# Side-chain swaps in a minibinder against a rotifer glutaredoxin

The target is a glutaredoxin domain-containing protein from Bdelloidea.

Target sequence: MSGSTKNFVNNKVSARRIMVFGKSKDPDSHQVKQILEQYLLPKDSYEWIDIETRQDCKQMENYFRTLCFTDRRQTPYIFIDQLYFGSLFELNLSHKDGSLKNVLLK

Starting binder sequence: SEERRRDLLEMREYLRGQREAVLGSLAADSEDDADAAYRAYKRRRLRRIEARLARVEEELRRV

A model of the two together, with the target as the first chain:
């Protein structure tokens, strides 16, 4: 795992309260992006990064696995407050029950 | 609804699995593990997992 890949991820996760790493060809990544766009998030608190065509995509996903503690090894990887939050399933469940607003807009 | 109950059951099993994985990782740490930041991250993850699990179990009682 390259030190520059780890540093990139750590810097992004620290710089944005809500940080999403996704793939543009992945339907789940697209759906997470659509859900988050409904919440009018402050521009400085949210970022979505496409990792699909990056040269370090595999290294990045290997690092994500050390942070996720899950068998679900698929995009999107959603980080909130520097901690892995989940993927589409976890986000959508909170969206449907109305609790996601409080998570996103503390 | 039946779909919501199924989703909550899946989330509970998912969070239980994450809790076991994080606890196992913390138990395997030694005193001379130099990555204190990663250990702190794991402890923060555990606290949030426990909070989410408690909410899921509460919601299951309502469904």

Every structure and outcome described here was computed rather than measured.

## Step 1: Glu10 to Tyr

Glu10, in the binder's first helix, lay against the target's Phe89. The Tyr variant was predicted to perform better than the starting design and became the running best. Tyr10 reached both Phe89 and Leu93 and hydrogen-bonded to the target's Glu90, taking over that bond from binder Tyr14. A ring with a polar tip probably suited this greasy helical patch better than an acid close to Glu90.

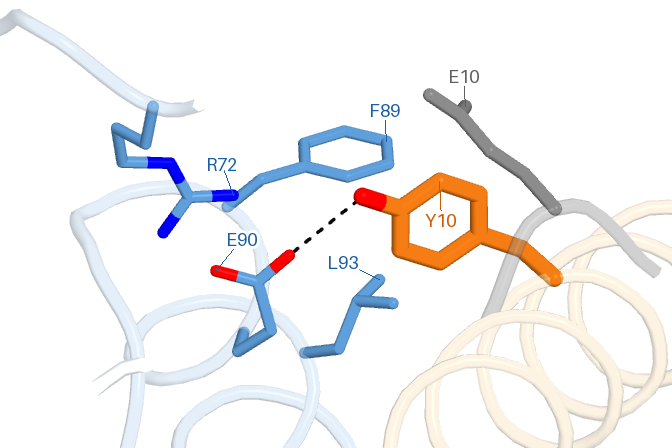
Glu10 to Tyr beside target Phe89, Glu90 and Leu93, with the old side chain gray, the new one orange and target residues blue. Dashes in these pictures mark polar contacts in a single prediction; the description keeps to bonds found in a majority of the models.

## Step 2: Gln18 to Trp

Gln18, further along that helix, hydrogen-bonded to the backbone of target Cys68 and touched Thr70. On this prediction, Trp would make binding much weaker. No reliable complex emerged, perhaps because the bulky ring could not fit where a slender polar chain had reached the backbone.

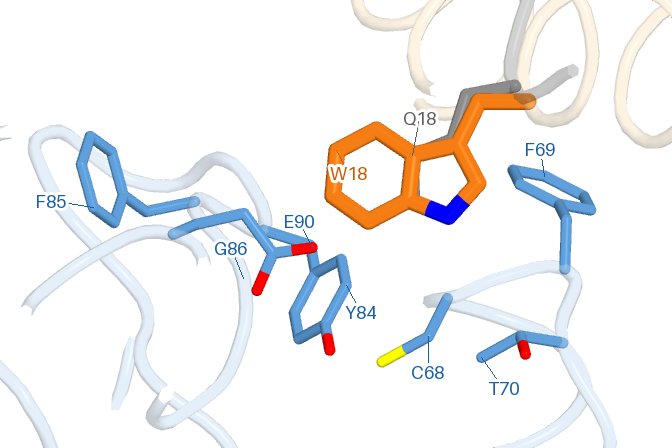
Gln18 to Trp near target Cys68, Phe69 and Thr70.

## Step 3: Tyr14 to Phe

Tyr14, in the first helix, rested on target Glu90 and hydrogen-bonded to the backbone of Phe85. Predicted binding after the swap remained comparable, and Tyr stayed. Phe14 lost the bond but still covered Glu90, while binder Gln18 gained contact with target Tyr84. The hydroxyl appeared dispensable.

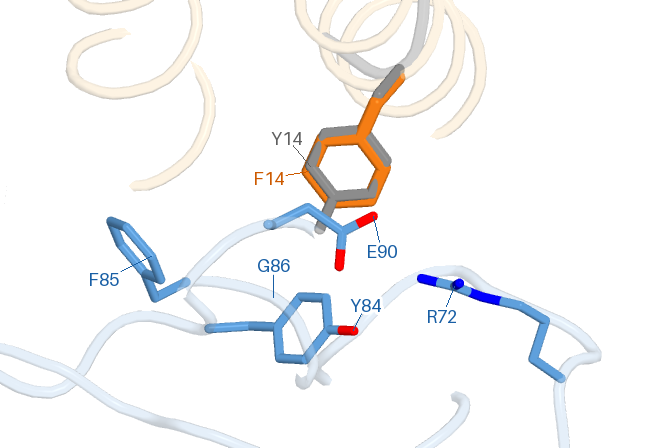
Tyr14 to Phe near target Phe85 and Glu90.

## Step 4: Asp7 to Asn and Tyr10 to Lys

In the first helix, Asp7 touched target Leu93 and formed a salt bridge with Lys96, while Tyr10 contacted Phe89, Glu90 and Leu93. Swapped into the running best, the pair did not alter predicted binding and was not adopted. The bridges from binder Glu3 and Asp7 to Lys96 vanished, as did the bond to Glu90, but the packing survived. Lysine's long stem may have stood in for the ring, though the two swaps could also have offset each other.

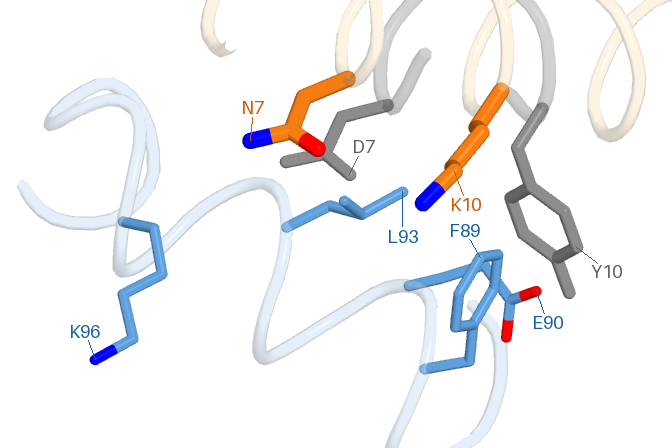
Asp7 to Asn and Tyr10 to Lys beside target Phe89, Glu90, Leu93 and Lys96.

## Step 5: Tyr14 to Phe and Arg55 to Leu

Tyr14 contacted target Phe85 and Glu90, whereas Arg55, in the binder's second helix, had no lasting partner on the target. Given both swaps, the binder was predicted to bind no differently, so neither was kept. Phe14 again lay on Glu90, and Leu55 made no stable contact, consistent with a position outside the interface.

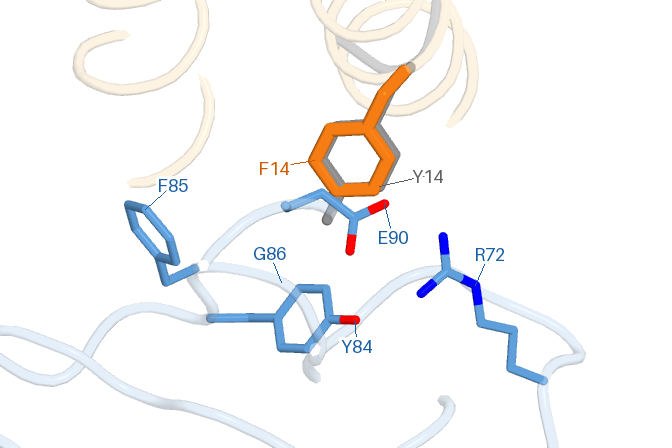
Tyr14 to Phe near target Tyr84, Phe85 and Glu90.

## Step 6: Tyr10 to Phe

This swap removed the hydroxyl that bonded to target Glu90 and left the ring that covered Phe89 and Leu93. The variant was predicted to perform far worse than the running best. The binder docked differently, with Phe10 against the target's Asn10. The lost bond alone could hardly explain this, since the Lys10 variant also lacked it, but a polar tip of some kind may have helped to fix the pose.

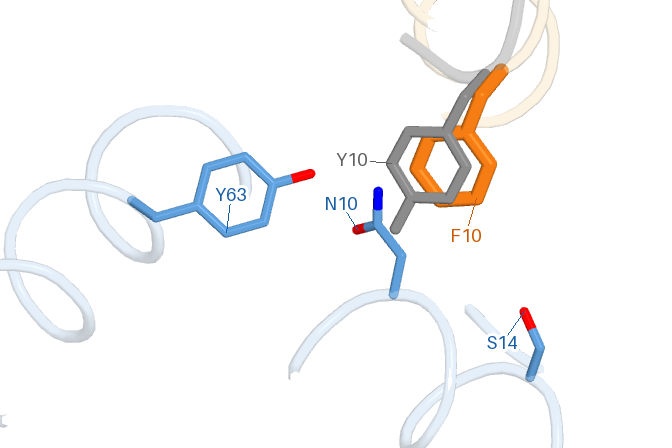
Tyr10 to Phe near target Asn10, Ser14 and Tyr63, with the old binder laid onto the new pose.

## Step 7: Arg48 to Lys

Arg48, in the second helix, lay on target Leu83 and hydrogen-bonded to the strand backbone at Ile80, Leu83 and Tyr84. By the prediction, Lys would weaken binding. It kept the packing but none of those bonds, and binder Arg44 lost its bond to target Gln82. Positive charge seemed insufficient without arginine's broad guanidinium group, which can serve several backbone carbonyls at once.

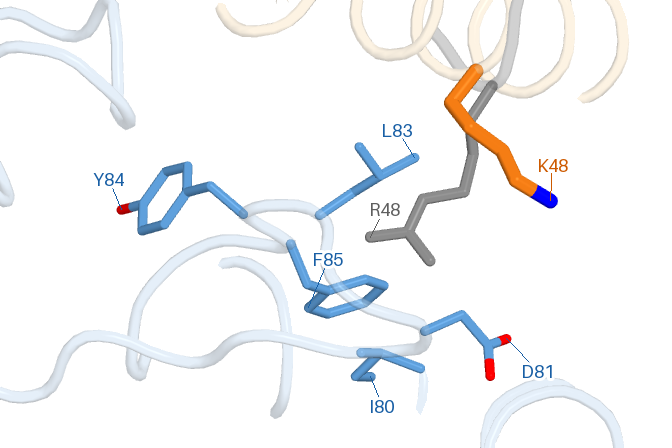
Arg48 to Lys beside target Ile80, Leu83 and Tyr84.

## Step 8: Tyr10 to Asn

Tyr10 spanned target Phe89, Glu90 and Leu93. With Asn in its place, modelled binding deteriorated. Asn10 only grazed Phe89, and although binder Tyr14 regained its bond to Glu90, binder Arg44 lost its bonds to target Asp81 and Gln82. Asn was polar but probably too short to cover the patch.

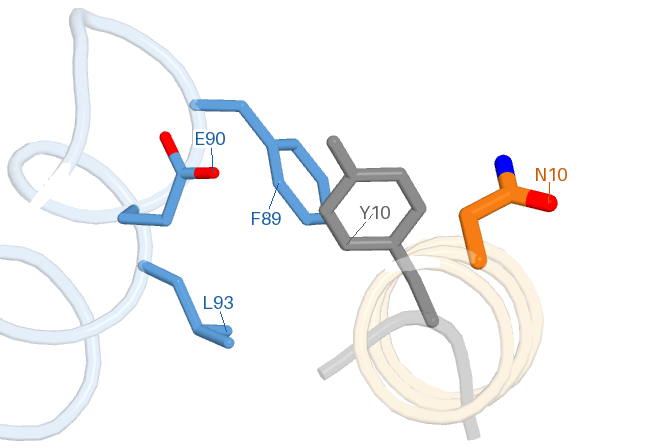
Tyr10 to Asn beside target Phe89, Glu90 and Leu93.

## Step 9: Tyr10 to Asp and Lys42 to Tyr

Tyr10 sat on the target's Phe89 patch, and Lys42, in the second helix, lay against the target's loop residue Phe69. Together, the swaps severely impaired predicted binding. The complex was too uncertain for its contacts to be read. A short acid near target Glu90 was a plausible liability, but its effect could not be separated from that of Tyr42.

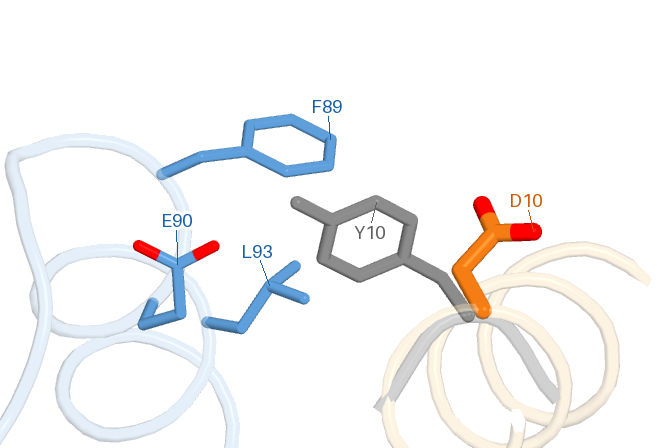
Tyr10 to Asp near target Phe89, Glu90 and Leu93, with the variant laid onto the earlier pose.

## Step 10: Arg4 to Glu and Asp7 to Ser

Near the start of the first helix, Arg4 brushed target Asp97, while Asp7 touched Leu93 and paired with Lys96. Given these swaps, the binder was expected to bind far worse. Glu4 stayed marginally close to Asp97, and Ser7 made only glancing contacts. Repulsion between the acids and lost packing on Leu93 may both have contributed; the missing salt bridge alone was less persuasive, given step 4.

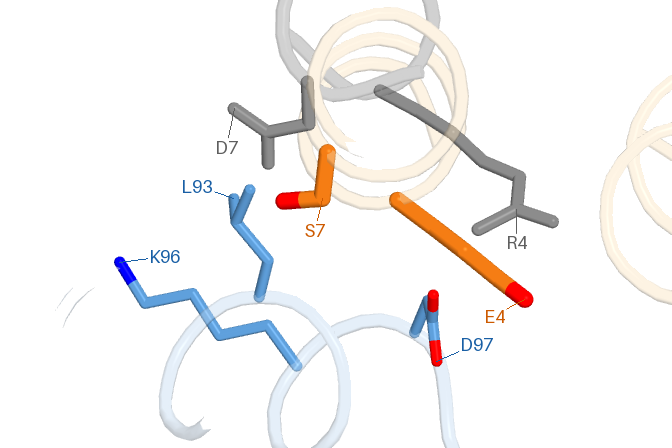
Arg4 to Glu and Asp7 to Ser near target Leu93, Lys96 and Asp97.

## Step 11: Arg48 to Ala

Arg48 engaged the target's backbone at Ile80, Leu83 and Tyr84. The Ala variant was predicted to perform worse than the running best. It scarcely reached Leu83, and binder Arg44 again let go of target Gln82. Both Lys and Ala had thus forfeited the backbone bonds, the likeliest shared cause of their decline.

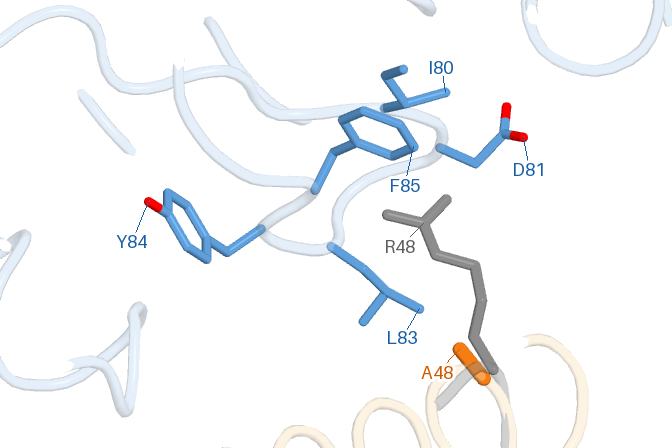
Arg48 to Ala beside target Ile80, Leu83 and Tyr84.

## Step 12: Arg44 to Gln

Arg44, in the second helix, lay on target Leu83 and hydrogen-bonded to a loop, at Gln82 and the backbone of Asp81. On this prediction, Gln would make binding much weaker. Only the Leu83 contact remained, and binder Gln18 also lost its bond to target Cys68. The shorter, neutral chain apparently could not hold this loop, where an acidic residue may also have favored a positive partner.

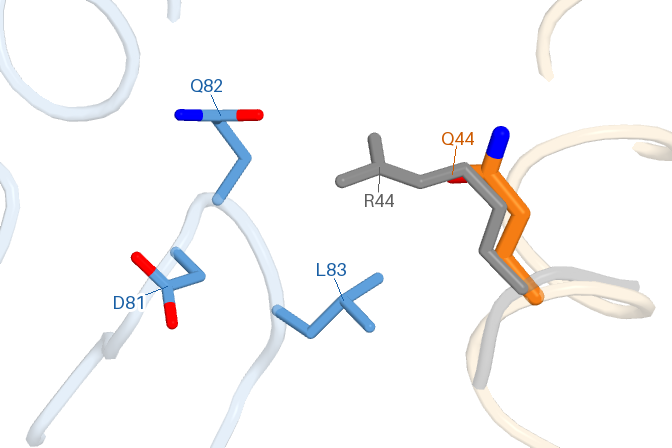
Arg44 to Gln beside target Asp81, Gln82 and Leu83.

## Step 13: Tyr41 to Met

Tyr41, in the second helix, packed against target Leu67 and Leu83 and hydrogen-bonded to the backbone of Leu67 and Tyr84. Predicted binding after the swap deteriorated sharply. No dependable pose was found. Met offered neither a rigid ring nor a hydroxyl, which were probably what tied the target's helix and strand to this one binder position.

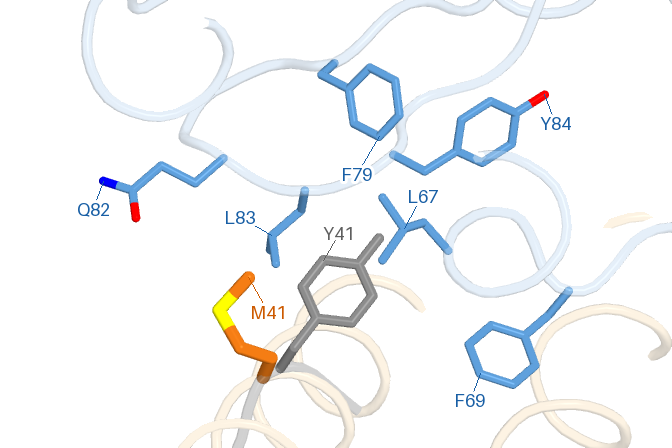
Tyr41 to Met near target Leu67, Leu83 and Tyr84, with the variant laid onto the earlier pose.

## Step 14: Arg45 to Phe

Arg45, one turn further along, touched target Leu83 and Tyr84 and hydrogen-bonded to the backbone of Leu67. Swapped into the running best, Phe boosted predicted binding and was carried forward with Tyr10. The ring gave up the bond but contacted Cys68 and Phe69 as well as Leu83 and Tyr84, and binder Tyr38 gained packing on Leu67 and Phe69. Filling this largely hydrophobic site seemed to outweigh the lost polar contacts, including the one from binder Arg44 to target Gln82.

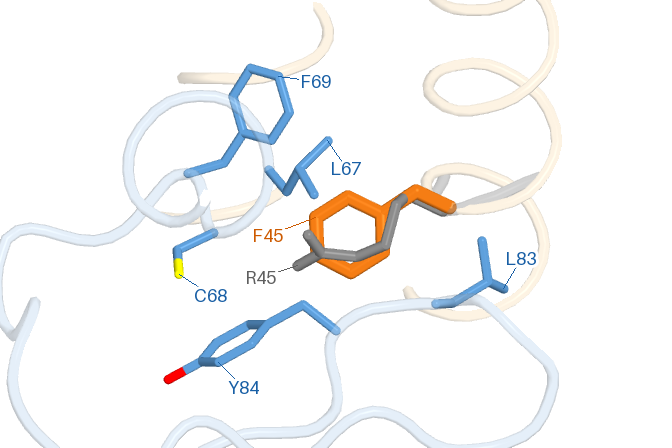
Arg45 to Phe among target Cys68, Phe69, Leu83 and Tyr84.

## Step 15: Tyr14 to Phe and Gln18 to Lys

Tyr14 lay on target Glu90 and bonded to the backbone of Phe85, while Gln18 bonded to that of Cys68. Given both swaps, the binder was predicted to bind better, and both joined the running best. Phe14 stayed on Glu90, and Lys18 bonded to the backbone of both Cys68 and Phe69. Lysine's positive tip may have suited the carbonyls exposed where that target helix ends. Phe14 had been neutral earlier, but neither swap was tested alone in this design, so the gain belonged to the pair.

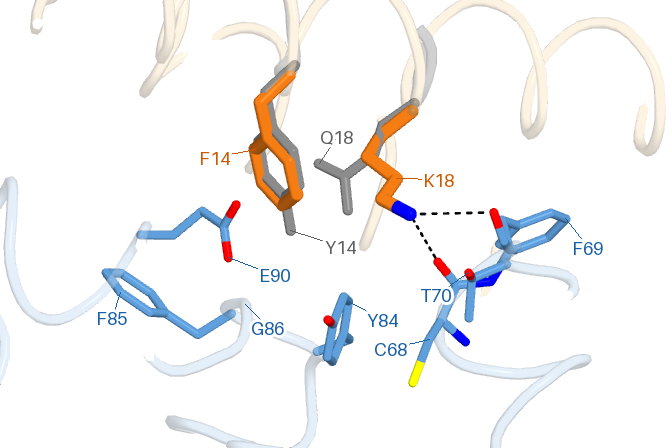
Tyr14 to Phe and Gln18 to Lys near target Cys68, Phe69, Phe85 and Glu90.

## Step 16: Arg4 to Tyr

Arg4 now lay against target Asp97 and formed a salt bridge with it. The Tyr variant was predicted to perform worse than the running best. Tyr4 touched Leu93 and Asp97, and neighboring binder residues added hydrophobic contacts. However, the bridge disappeared, along with binder Glu3's bridge to target Lys96 and Tyr10's bond to Glu90. At this charged edge, extra packing apparently did not repay the polar losses.

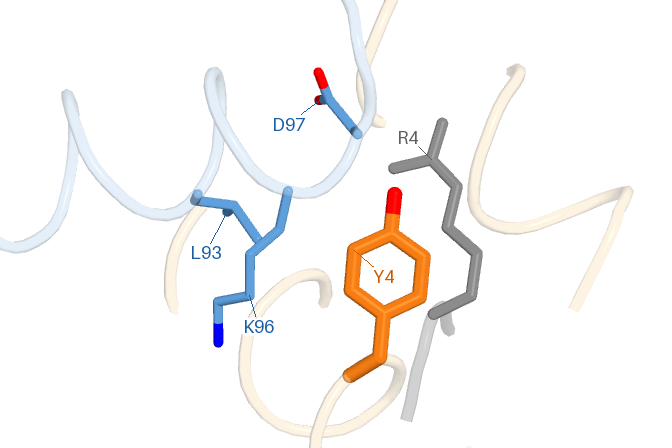
Arg4 to Tyr beside target Leu93, Lys96 and Asp97.

## Step 17: Arg55 to His

Arg55, late in the second helix, still had no persistent target contact. On this prediction, His would leave binding about the same, and Arg stayed. His55 found no partner either, again suggesting that the position mattered little.

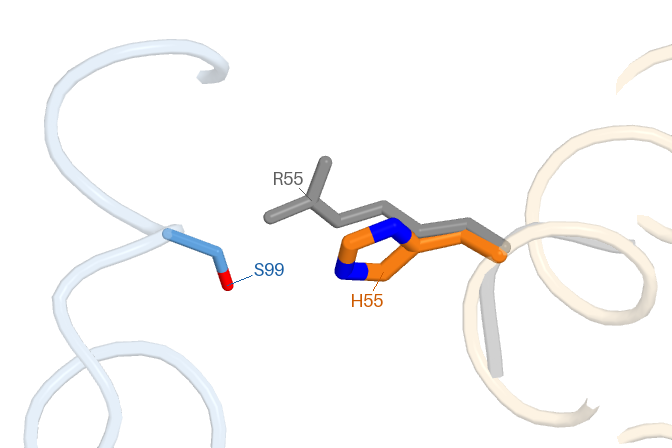
Arg55 to His, with target Ser99 drawn.

## Step 18: Asp7 to His and Phe45 to Tyr

Asp7 touched target Leu93 and paired with Lys96, while Phe45 lay against Phe69, Leu83 and Tyr84. Modelled binding after these swaps deteriorated. Both new residues kept their packing, but the bridges from binder positions 3 and 7 to Lys96 were gone. Step 4 had tolerated that loss, so the contacts did not settle the cause; histidine's bulk or a hydroxyl in a greasy site might have contributed.

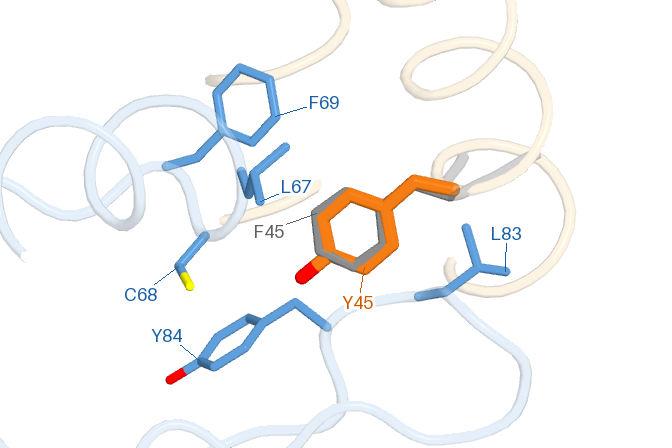
Phe45 to Tyr among target Phe69, Leu83 and Tyr84.

## Step 19: Tyr41 to Arg and Phe45 to Tyr

Tyr41 bridged target Leu67, Leu83 and Tyr84, with Phe45 packed alongside. In the running best, these swaps greatly impaired predicted binding. Tyr45 retained the old contacts, whereas Arg41 kept only its packing on Leu67 and bonded instead to the backbone of target Gln82. Binder Tyr38 also lost target Thr66, and Lys18 lost Cys68. Disruption around position 41 would agree with step 13, though Tyr45 may have shared the blame.

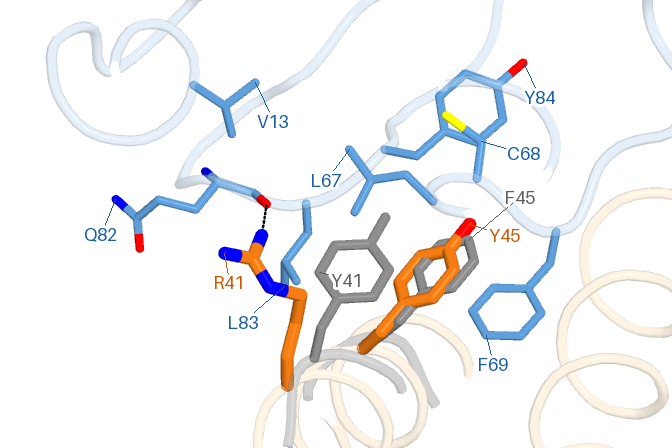
Tyr41 to Arg and Phe45 to Tyr near target Leu67, Gln82, Leu83 and Tyr84.

## What the predictions favor

The overall best was the design from step 15, carrying Tyr10, Phe14, Lys18 and Phe45. It had a confidently modelled interface and was predicted to bind far better than the start.

Final binder sequence: SEERRRDLLYMREFLRGKREAVLGSLAADSEDDADAAYRAYKRRFLRRIEARLARVEEELRRV

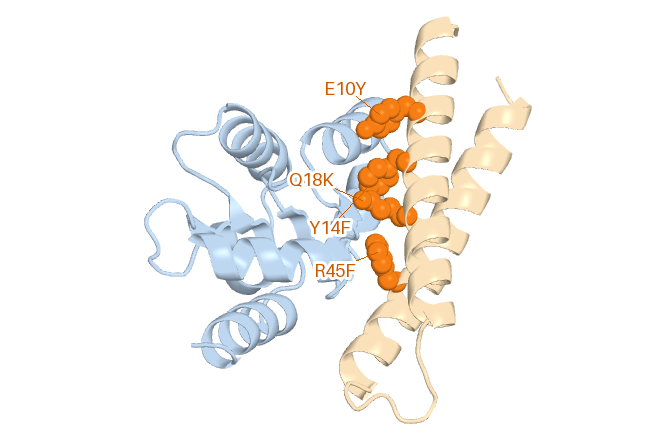
The final complex, with the target pale blue, the binder pale orange and side chains that differ from the start as orange spheres.

On the binder's second helix, the predictions favored Tyr41 and Phe45 against the hydrophobic surface of target Leu67, Phe69, Leu83 and Tyr84, flanked by Arg44 and Arg48 bonding to the target's backbone. Position 55 was permissive.

On the first helix, they favored a long, polar-tipped side chain at position 10, with Tyr the best single swap, over target Phe89 and Leu93. Position 14 accepted Tyr or Phe, and position 18 suited a slender hydrogen-bond donor, with Lys doing well alongside Phe14. Arg4 and Asp7 complemented target Asp97 and Lys96, although Asn7 was tolerated together with Lys10.

The predictions argued against replacing Tyr41 or the arginines at 4, 44 and 48, against Trp at 18, and against short, acidic or wholly nonpolar side chains at 10.